How a nanobody reads a tryptophan-centred helical face on a glutaredoxin-domain protein

The surface covered here is mostly helical and mostly greasy, with a tryptophan standing out at one end, a run of valines at the other, and serines, a histidine and a lysine scattered between them. It belongs to a glutaredoxin domain-containing protein from Pentapetalae, and the sequence used may be only one domain of it. Glutaredoxins are small proteins best known for thiol-disulfide redox chemistry.

Target sequence: MERISEMVSDNPVVIFSKSSCWVSHSIKSLLYGLGANLTVYDLDLITGGYEIEQALRPLGHSPTVPAVFIGGDFAGGAKEIVTLHVNGSLISKL

The binder is a nanobody (VHH), and its residues are numbered sequentially along the chain.

Starting binder sequence: QVQLVESGGGVVQTGDSLMLSCTVSGHIYSIDAGGWFRQTPRKQREFVAAIWDPGDAEIYGNSVKGRFTVSRDNAKNMVYLRMNSLKPEDTAVYFCAVEASVYTGGGTLKELSYWGQGTQVTVSS

Co-folded model of the target and the binder:
Amino acid sequence: MERISEMVSDNPVVIFSKSSCWVSHSIKSLLYGLGANLTVYDLDLITGGYEIEQALRPLGHSPTVPAVFIGGDFAGGAKEIVTLHVNGSLISKL
Amino acid sequence: QVQLVESGGGVVQTGDSLMLSCTVSGHIYSIDAGGWFRQTPRKQREFVAAIWDPGDAEIYGNSVKGRFTVSRDNAKNMVYLRMNSLKPEDTAVYFCAVEASVYTGGGTLKELSYWGQGTQVTVSS
Repeated sequence: MERISEMVSDNPVVIFSKSSCWVSHSIKSLLYGLGANLTVYDLDLITGGYEIEQALRPLGHSPTVPAVFIGGDFAGGAKEIVTLHVNGSLISKL
Repeated sequence: QVQLVESGGGVVQTGDSLMLSCTVSGHIYSIDAGGWFRQTPRKQREFVAAIWDPGDAEIYGNSVKGRFTVSRDNAKNMVYLRMNSLKPEDTAVYFCAVEASVYTGGGTLKELSYWGQGTQVTVSS
């Protein structure tokens, strides 16, 4: 968790993803299209990615990736981000 | 085994409409999300559209927004892409993808990703 806190504190919008995950690609595309200053961590491509994935599990979203943080706060996984978008709340949080 | 088969591709003229279908077969519990990607001759894969379980929420890539509509029919395990006002730059191989939950002997497995083989769409000037 301490490493995750540093990663999400240093960057305005952070997504934890996997490079082979089409769901992550759709959420990245949504966020880029809304103008987010998005930082991507592909957990299958970085050192310690497995440990980060394990630390994300207690947040209770499914699947564990993508996981999106905005302003250092957990905003949700794919379903939660899509729900925020549909109800008009996502753009205002960016 | 779960299989995705795209259909509806072909050669059309600028300004035409076309509908792609993605048939999902196999021992599945549900389709949680469906999506479309395209790959051009430059080998750049581009997100086109996705439709999500919560309220059939639709997400579009910027280059197709306003022209394309993604939809699905869960009773038939189908995902669709309606493409209107086609342009030569829409020429690509279009791939469908799904996140599905599948039956197992002891329950369901969730969030399994599957890809189709692709269908060619060519838009002439």

The structures and the binding changes below all come from a computational model that scores predicted interfaces; nothing was measured at the bench.

In the starting model, the target's Trp22 was the hub. The binder's Ala33 (CDR1), Phe37 and Trp115 (framework), and Ala97 and Glu99 (CDR3) all packed against it, and the backbone of Val98 hydrogen-bonded to it. Phe37 also touched the target's His25, and Glu99 its Val23. Phe47 sat on Ser26 and Ser29 of the target. From CDR2, Trp52 covered the target's Val23, Ala78 and Val82, while Ile59 packed on Leu30. Glu111 in CDR3 hydrogen-bonded to the target's Ser62 and packed on Pro63.

Each variant was compared with the best design so far, and replaced it only if it was predicted to bind better.

1. Asp53Ser, in CDR2. This substitution was predicted to be neutral, so the starting design was kept. Asp53 had only a marginal contact with the target's Lys79, and Ser53 had no steady contact at all. Opposite charges might have been expected to matter here, but so slight a contact was probably contributing little.

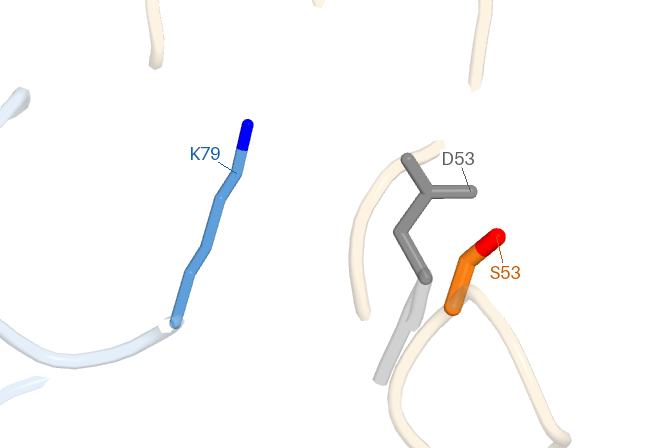
Asp53Ser, with the old side chain in gray, the new one in orange and the target's Lys79 in blue. Here and below, any dashes link polar atoms that lie close in one sampled model; the text goes by what most predictions agree on, which may be fewer bonds.

2. Gly34Ala, in CDR1. Swapping glycine for alanine was predicted to be tolerated, with no real change in binding, and the best design so far stood. Gly34 brushed the target's Trp22, and Ala34 did the same. One added methyl group is a small change, which probably explains the flat result.

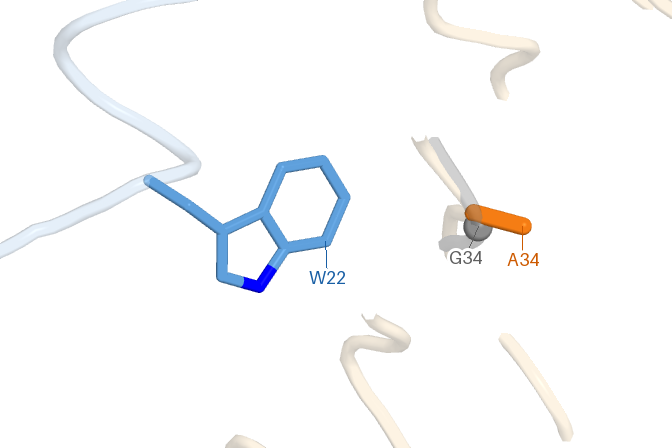
Gly34Ala beside the target's Trp22.

3. Gly35Pro, one position further along CDR1. The variant was predicted to be damaging and was dropped. Gly35 made light contact with the target's Trp22. With proline there, the model could not settle on a reliable binding pose, so no new contacts can be read. A likely reason is that this spot has little room for anything larger than glycine.

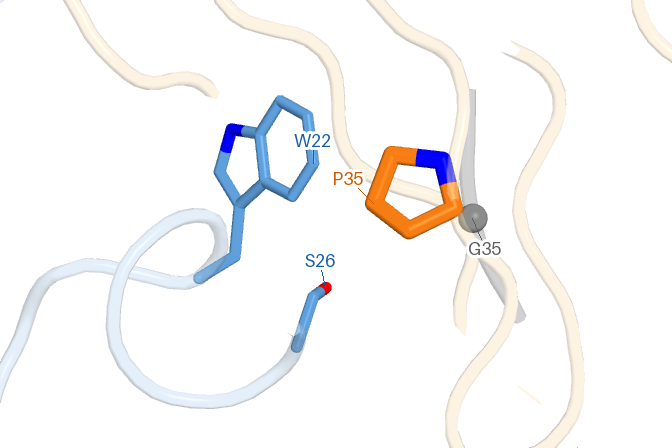
Gly35Pro, with the target's Trp22 and Ser26.

4. Gly35Trp, at the same CDR1 position. Here too the substitution was predicted to be damaging, and the best design so far was unchanged. Tryptophan could in principle stack on the target's Trp22, which glycine only grazed, but the model gave no trustworthy placement for the variant. Sheer bulk is the simplest explanation.

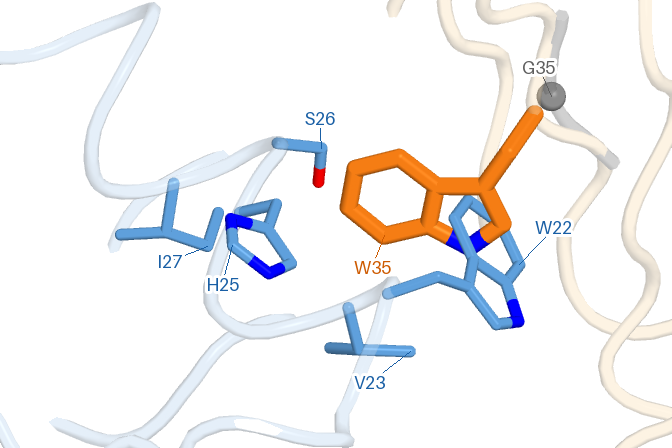
Gly35Trp laid onto the earlier design's pose, with the target's Trp22, Val23, His25, Ser26 and Ile27.

5. Ser113Gln, near the end of CDR3. Predicted binding stayed level, so the substitution counts as tolerated and was not carried forward. Ser113 touched the target's Trp22 only lightly, whereas Gln113 packed on both Trp22 and Val23. The extra contact brought no predicted gain, perhaps because a polar side chain gets little from packing on hydrophobic neighbors.

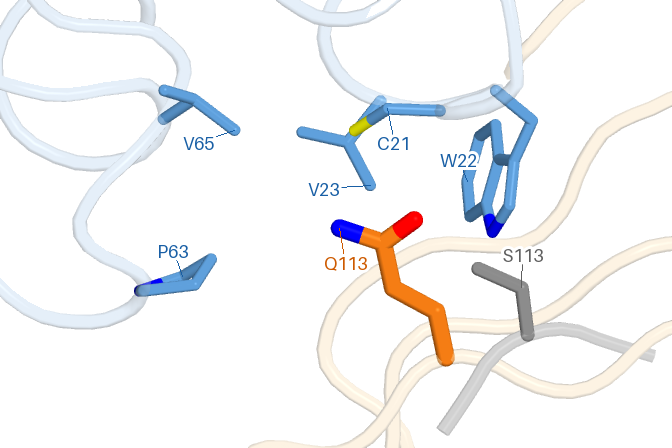
Ser113Gln, with the target's Cys21, Trp22, Val23, Pro63 and Val65.

6. Ala57Val, in CDR2. This variant was predicted to be neutral, leaving the best design so far in place. Ala57 lay at the edge of the target's Val82 and Val86, and Val57 packed properly on both. Hydrophobic against hydrophobic is a sensible match, yet it earned nothing in the prediction, and the contacts do not show why.

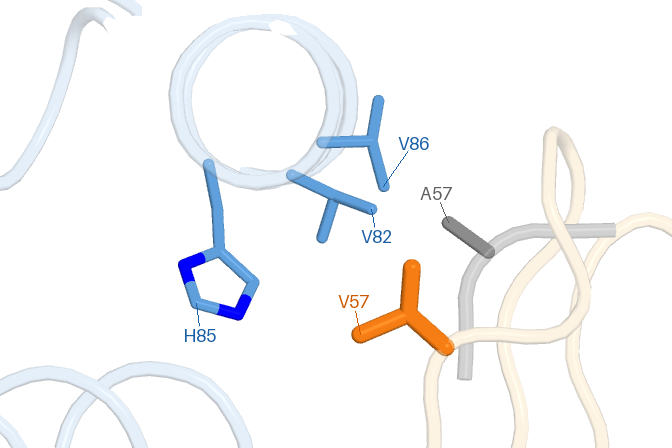
Ala57Val, with the target's Val82, His85 and Val86.

7. Ala50Arg, at the start of CDR2. The substitution was predicted to be strongly damaging and was rejected. Ala50 had light contact with the target's Trp22 and Ser26. Once arginine replaced it, the model no longer produced a dependable pose. A long, charged side chain probably cannot be accommodated where a small, nonpolar one had been.

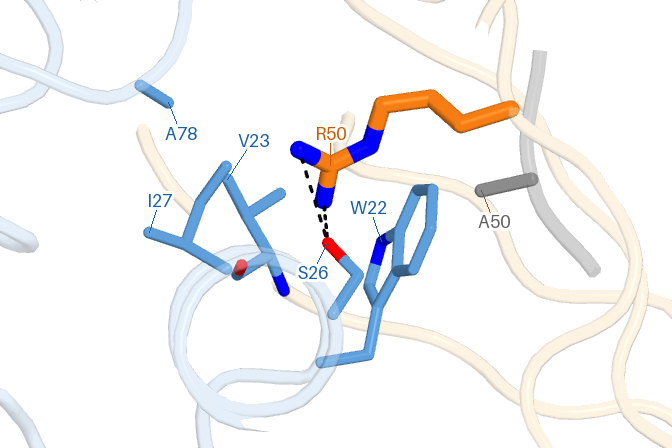
Ala50Arg, with the target's Trp22, Val23, Ser26, Ile27 and Ala78.

8. Ser113Met, back in CDR3. Again the change at this position was predicted to be tolerated without benefit, and the design to beat stayed the same. Ser113 had grazed the target's Trp22, while Met113 packed on Cys21, Trp22 and Val23. Methionine is hydrophobic, so polarity alone cannot explain why added contact at this position goes unrewarded; the contacts leave that open.

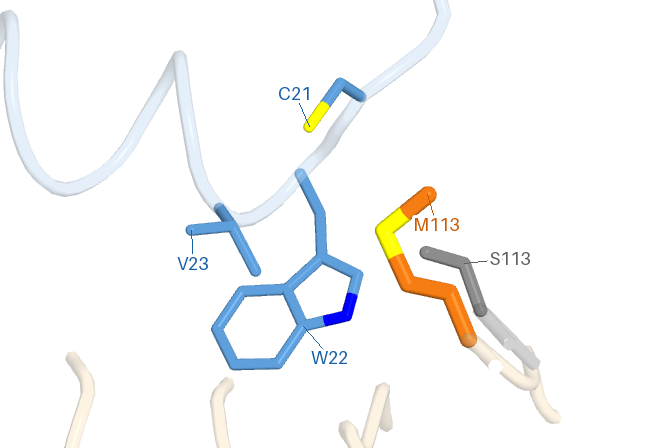
Ser113Met, with the target's Cys21, Trp22 and Val23.

9. Gly35Arg, in CDR1. A strongly damaging effect was predicted, and the variant was set aside. The glycine's light touch on the target's Trp22 gave way to an arginine for which no believable pose emerged. Size was already a problem here with proline and tryptophan; a positive charge beside a largely nonpolar patch may have made it worse.

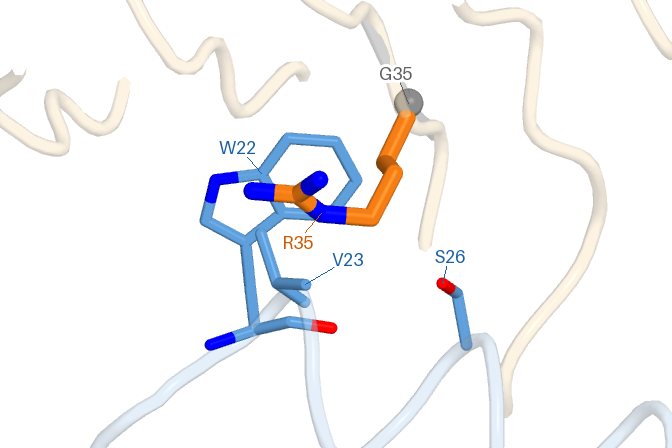
Gly35Arg laid onto the earlier design's pose, with the target's Trp22, Val23 and Ser26.

10. Gly34Pro, in CDR1. Proline at this position was predicted to be tolerated, with binding about level, so the best design so far was retained. Pro34 still only grazed the target's Trp22, but its neighbors shifted. Ala33 swapped its packing on Trp22 for a backbone hydrogen bond to it, Phe47 now packed on Trp22, and the Glu99 side chain hydrogen-bonded to the backbone of the target's Val23. Phe37 lost its contact with His25. These gains and losses may roughly have cancelled.

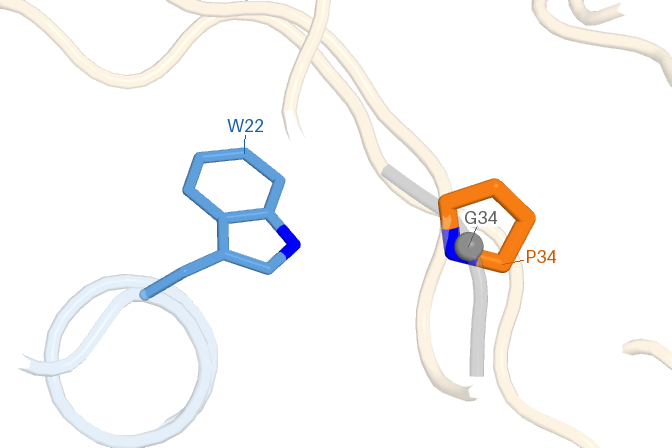
Gly34Pro beside the target's Trp22.

11. Ser113Gly, in CDR3. Removing the side chain altogether was predicted to be neutral, and nothing was carried forward. The slight contact between Ser113 and the target's Trp22 disappeared, leaving no steady contact. Since larger side chains here were neutral as well, this position seems to have little influence on predicted binding.

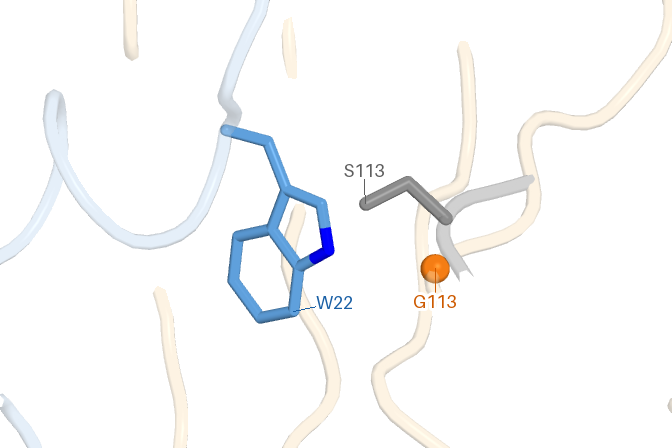
Ser113Gly, with the target's Trp22.

12. Gly106Arg, in the middle of CDR3. The variant was predicted to be tolerated, neither better nor worse, and the best design so far remained. Neither Gly106 nor Arg106 had a steady contact with the target. A residue that stays off the interface would be expected to have little effect, even when it gains a charge.

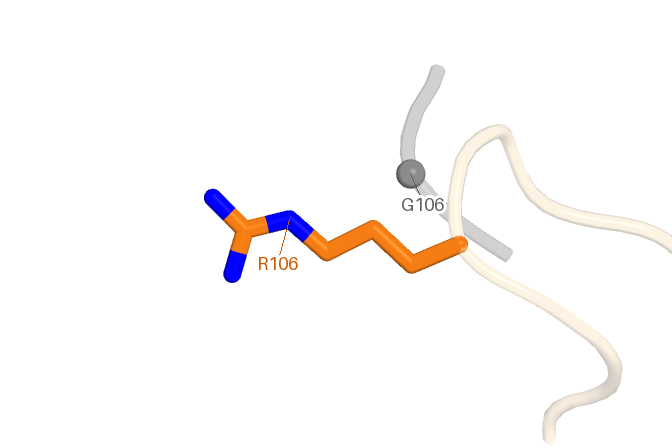
Gly106Arg, where no target residue is close enough to be drawn.

13. Ala50Asn, in CDR2. This substitution was predicted to be damaging, and the alanine stayed. Ala50 lightly touched the target's Trp22 and Ser26; with asparagine, the modelled pose was no longer reliable. Asparagine is much smaller than arginine and uncharged, so the position probably disfavors added size and polarity in general, not just a positive charge.

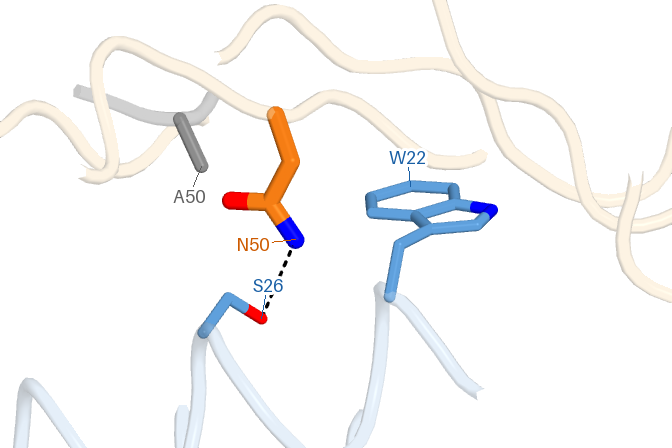
Ala50Asn, with the target's Trp22 and Ser26.

14. Gly35Lys, in CDR1. The prediction was strongly damaging, and the variant went no further. As with the other replacements for this glycine, contact with the target's Trp22 could not be modelled with any confidence. Lysine fared as badly as arginine, which fits the idea that a long, positively charged side chain is especially unwelcome here.

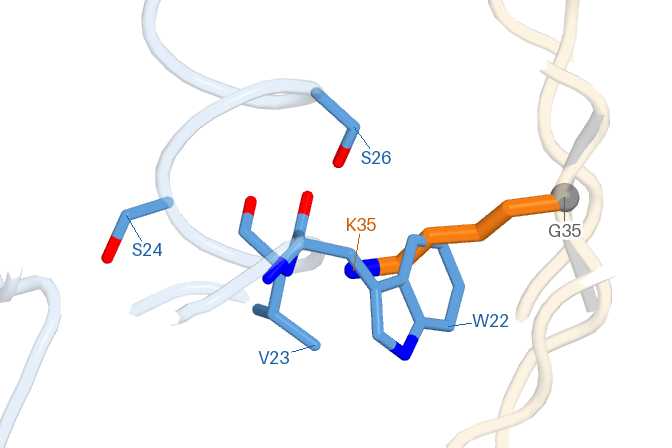
Gly35Lys laid onto the earlier design's pose, with the target's Trp22, Val23, Ser24 and Ser26.

15. Ile59Asn, in the later part of CDR2. It was predicted to be damaging, so the isoleucine was kept. Ile59 packed on the target's Leu30, and the asparagine variant yielded no convincing pose. The likely reason is plain: a polar amide is a poor replacement for a hydrophobic side chain resting on a leucine.

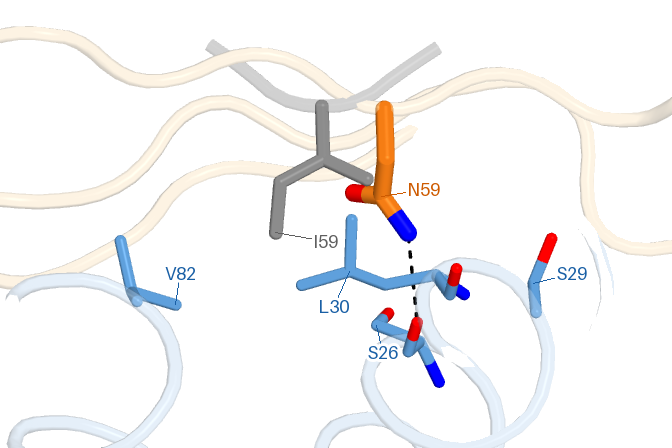
Ile59Asn, with the target's Ser26, Ser29, Leu30 and Val82.

16. Glu58Thr, next door in CDR2. The effect was predicted to be neutral, and the best design so far did not change. Neither Glu58 nor Thr58 had a steady contact with the target. Losing a negative charge apparently mattered little where the side chain was not engaged.

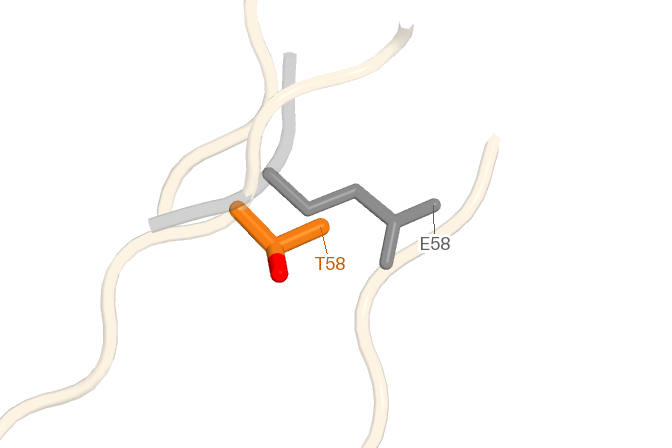
Glu58Thr, where no target residue is close enough to be drawn.

17. Ala33Ile, in CDR1. Predicted binding was essentially unchanged, making this a tolerated substitution that was not adopted. Ala33 packed on the target's Trp22, and so did Ile33. Both side chains are hydrophobic and met the same partner, so the larger one probably added little that was new.

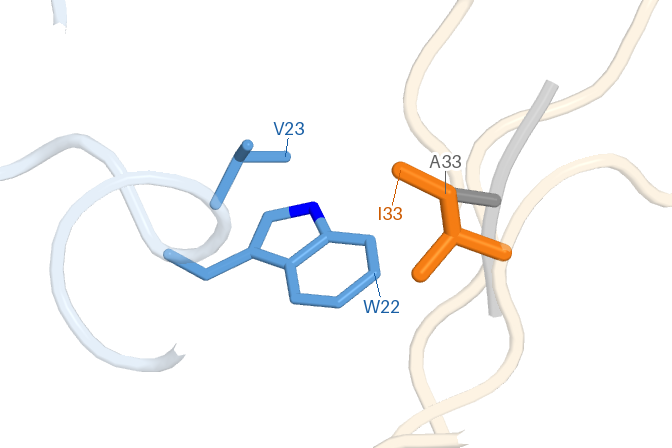
Ala33Ile, with the target's Trp22 and Val23.

18. Trp52Tyr, in CDR2. This substitution was predicted to be advantageous, and the variant became the best design so far. Trp52 had packed on the target's Val23, Ala78 and Val82. Tyr52 kept only Val82 from that set but formed a hydrogen bond to Ser26, and nearby Ala57 now packed on Val86. Tyrosine is aromatic and also carries a hydroxyl group, which probably suits a spot where a valine and a serine lie close together.

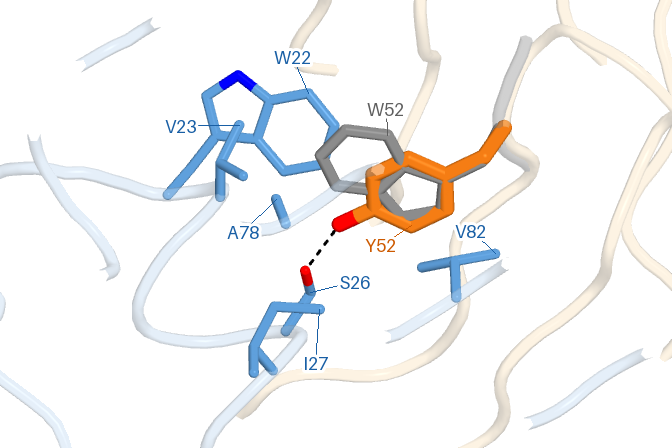
Trp52Tyr, with the target's Trp22, Val23, Ser26, Ile27, Ala78 and Val82.

19. Pro54Ile, in CDR2, made on the design carrying Tyr52. It was predicted to be strongly advantageous and was carried forward. Pro54 had no steady contact with the target, whereas Ile54 packed on Lys79, Val82 and Thr83. Ile59 also gained packing on Ser29. In exchange, Ala57 lost Val86, and the backbone hydrogen bond from Val98 to Trp22 was gone. The new hydrophobic contact, notably with Val82, probably outweighed those losses.

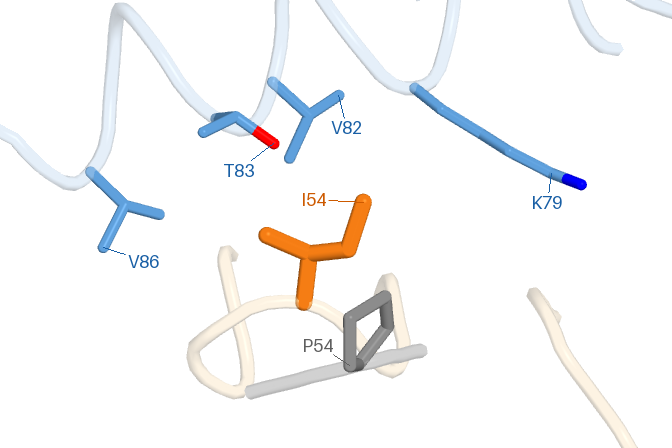
Pro54Ile, with the target's Lys79, Val82, Thr83 and Val86.

The best design overall is therefore the starting nanobody with Trp52Tyr/Pro54Ile, predicted to bind far better than the original.

Final binder sequence: QVQLVESGGGVVQTGDSLMLSCTVSGHIYSIDAGGWFRQTPRKQREFVAAIYDIGDAEIYGNSVKGRFTVSRDNAKNMVYLRMNSLKPEDTAVYFCAVEASVYTGGGTLKELSYWGQGTQVTVSS

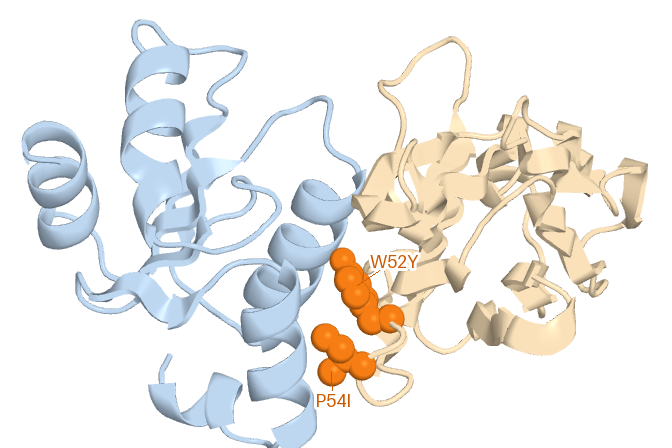
The whole final complex, with the target in pale blue, the binder in pale orange, and the side chains that differ from the start, Tyr52 and Ile54, as orange spheres.

What does this target want from a binder? The predictions favor a compact, mostly hydrophobic footing around its Trp22, joined to a CDR2 that reaches its Val82. In the final model Ala33, Phe37, Ala97, Glu99 and Trp115 of the binder gather on Trp22, and Phe47 covers Ser26 and Ser29. Of these, only Ala33 was varied, so the importance of the others is inferred from their contacts. The same caution applies to Glu111, which ends up in a salt bridge with the target's Lys79.

CDR2 is where predicted gains appeared. Position 52 favored an aromatic side chain that can also hydrogen-bond, position 54 favored a hydrophobic one that reaches the target, and position 59 should probably stay hydrophobic, though asparagine was the only alternative tried.

Two positions call for restraint. Position 35 should remain glycine, since proline and tryptophan were predicted to be damaging and arginine and lysine more so. Position 50 should stay small and nonpolar, since asparagine was damaging and arginine worse.

Elsewhere there is freedom. Position 34 accepted alanine or proline, position 33 accepted isoleucine, and position 113 accepted glycine, glutamine or methionine, all without predicted gain. Single changes at 53, 57, 58 and 106 were also neutral, though all of these were tested before CDR2 was improved. The wider lesson is that more contact did not by itself mean stronger predicted binding: Val57 and Met113 both added packing and gained nothing, while Tyr52 gave up some packing and came out ahead.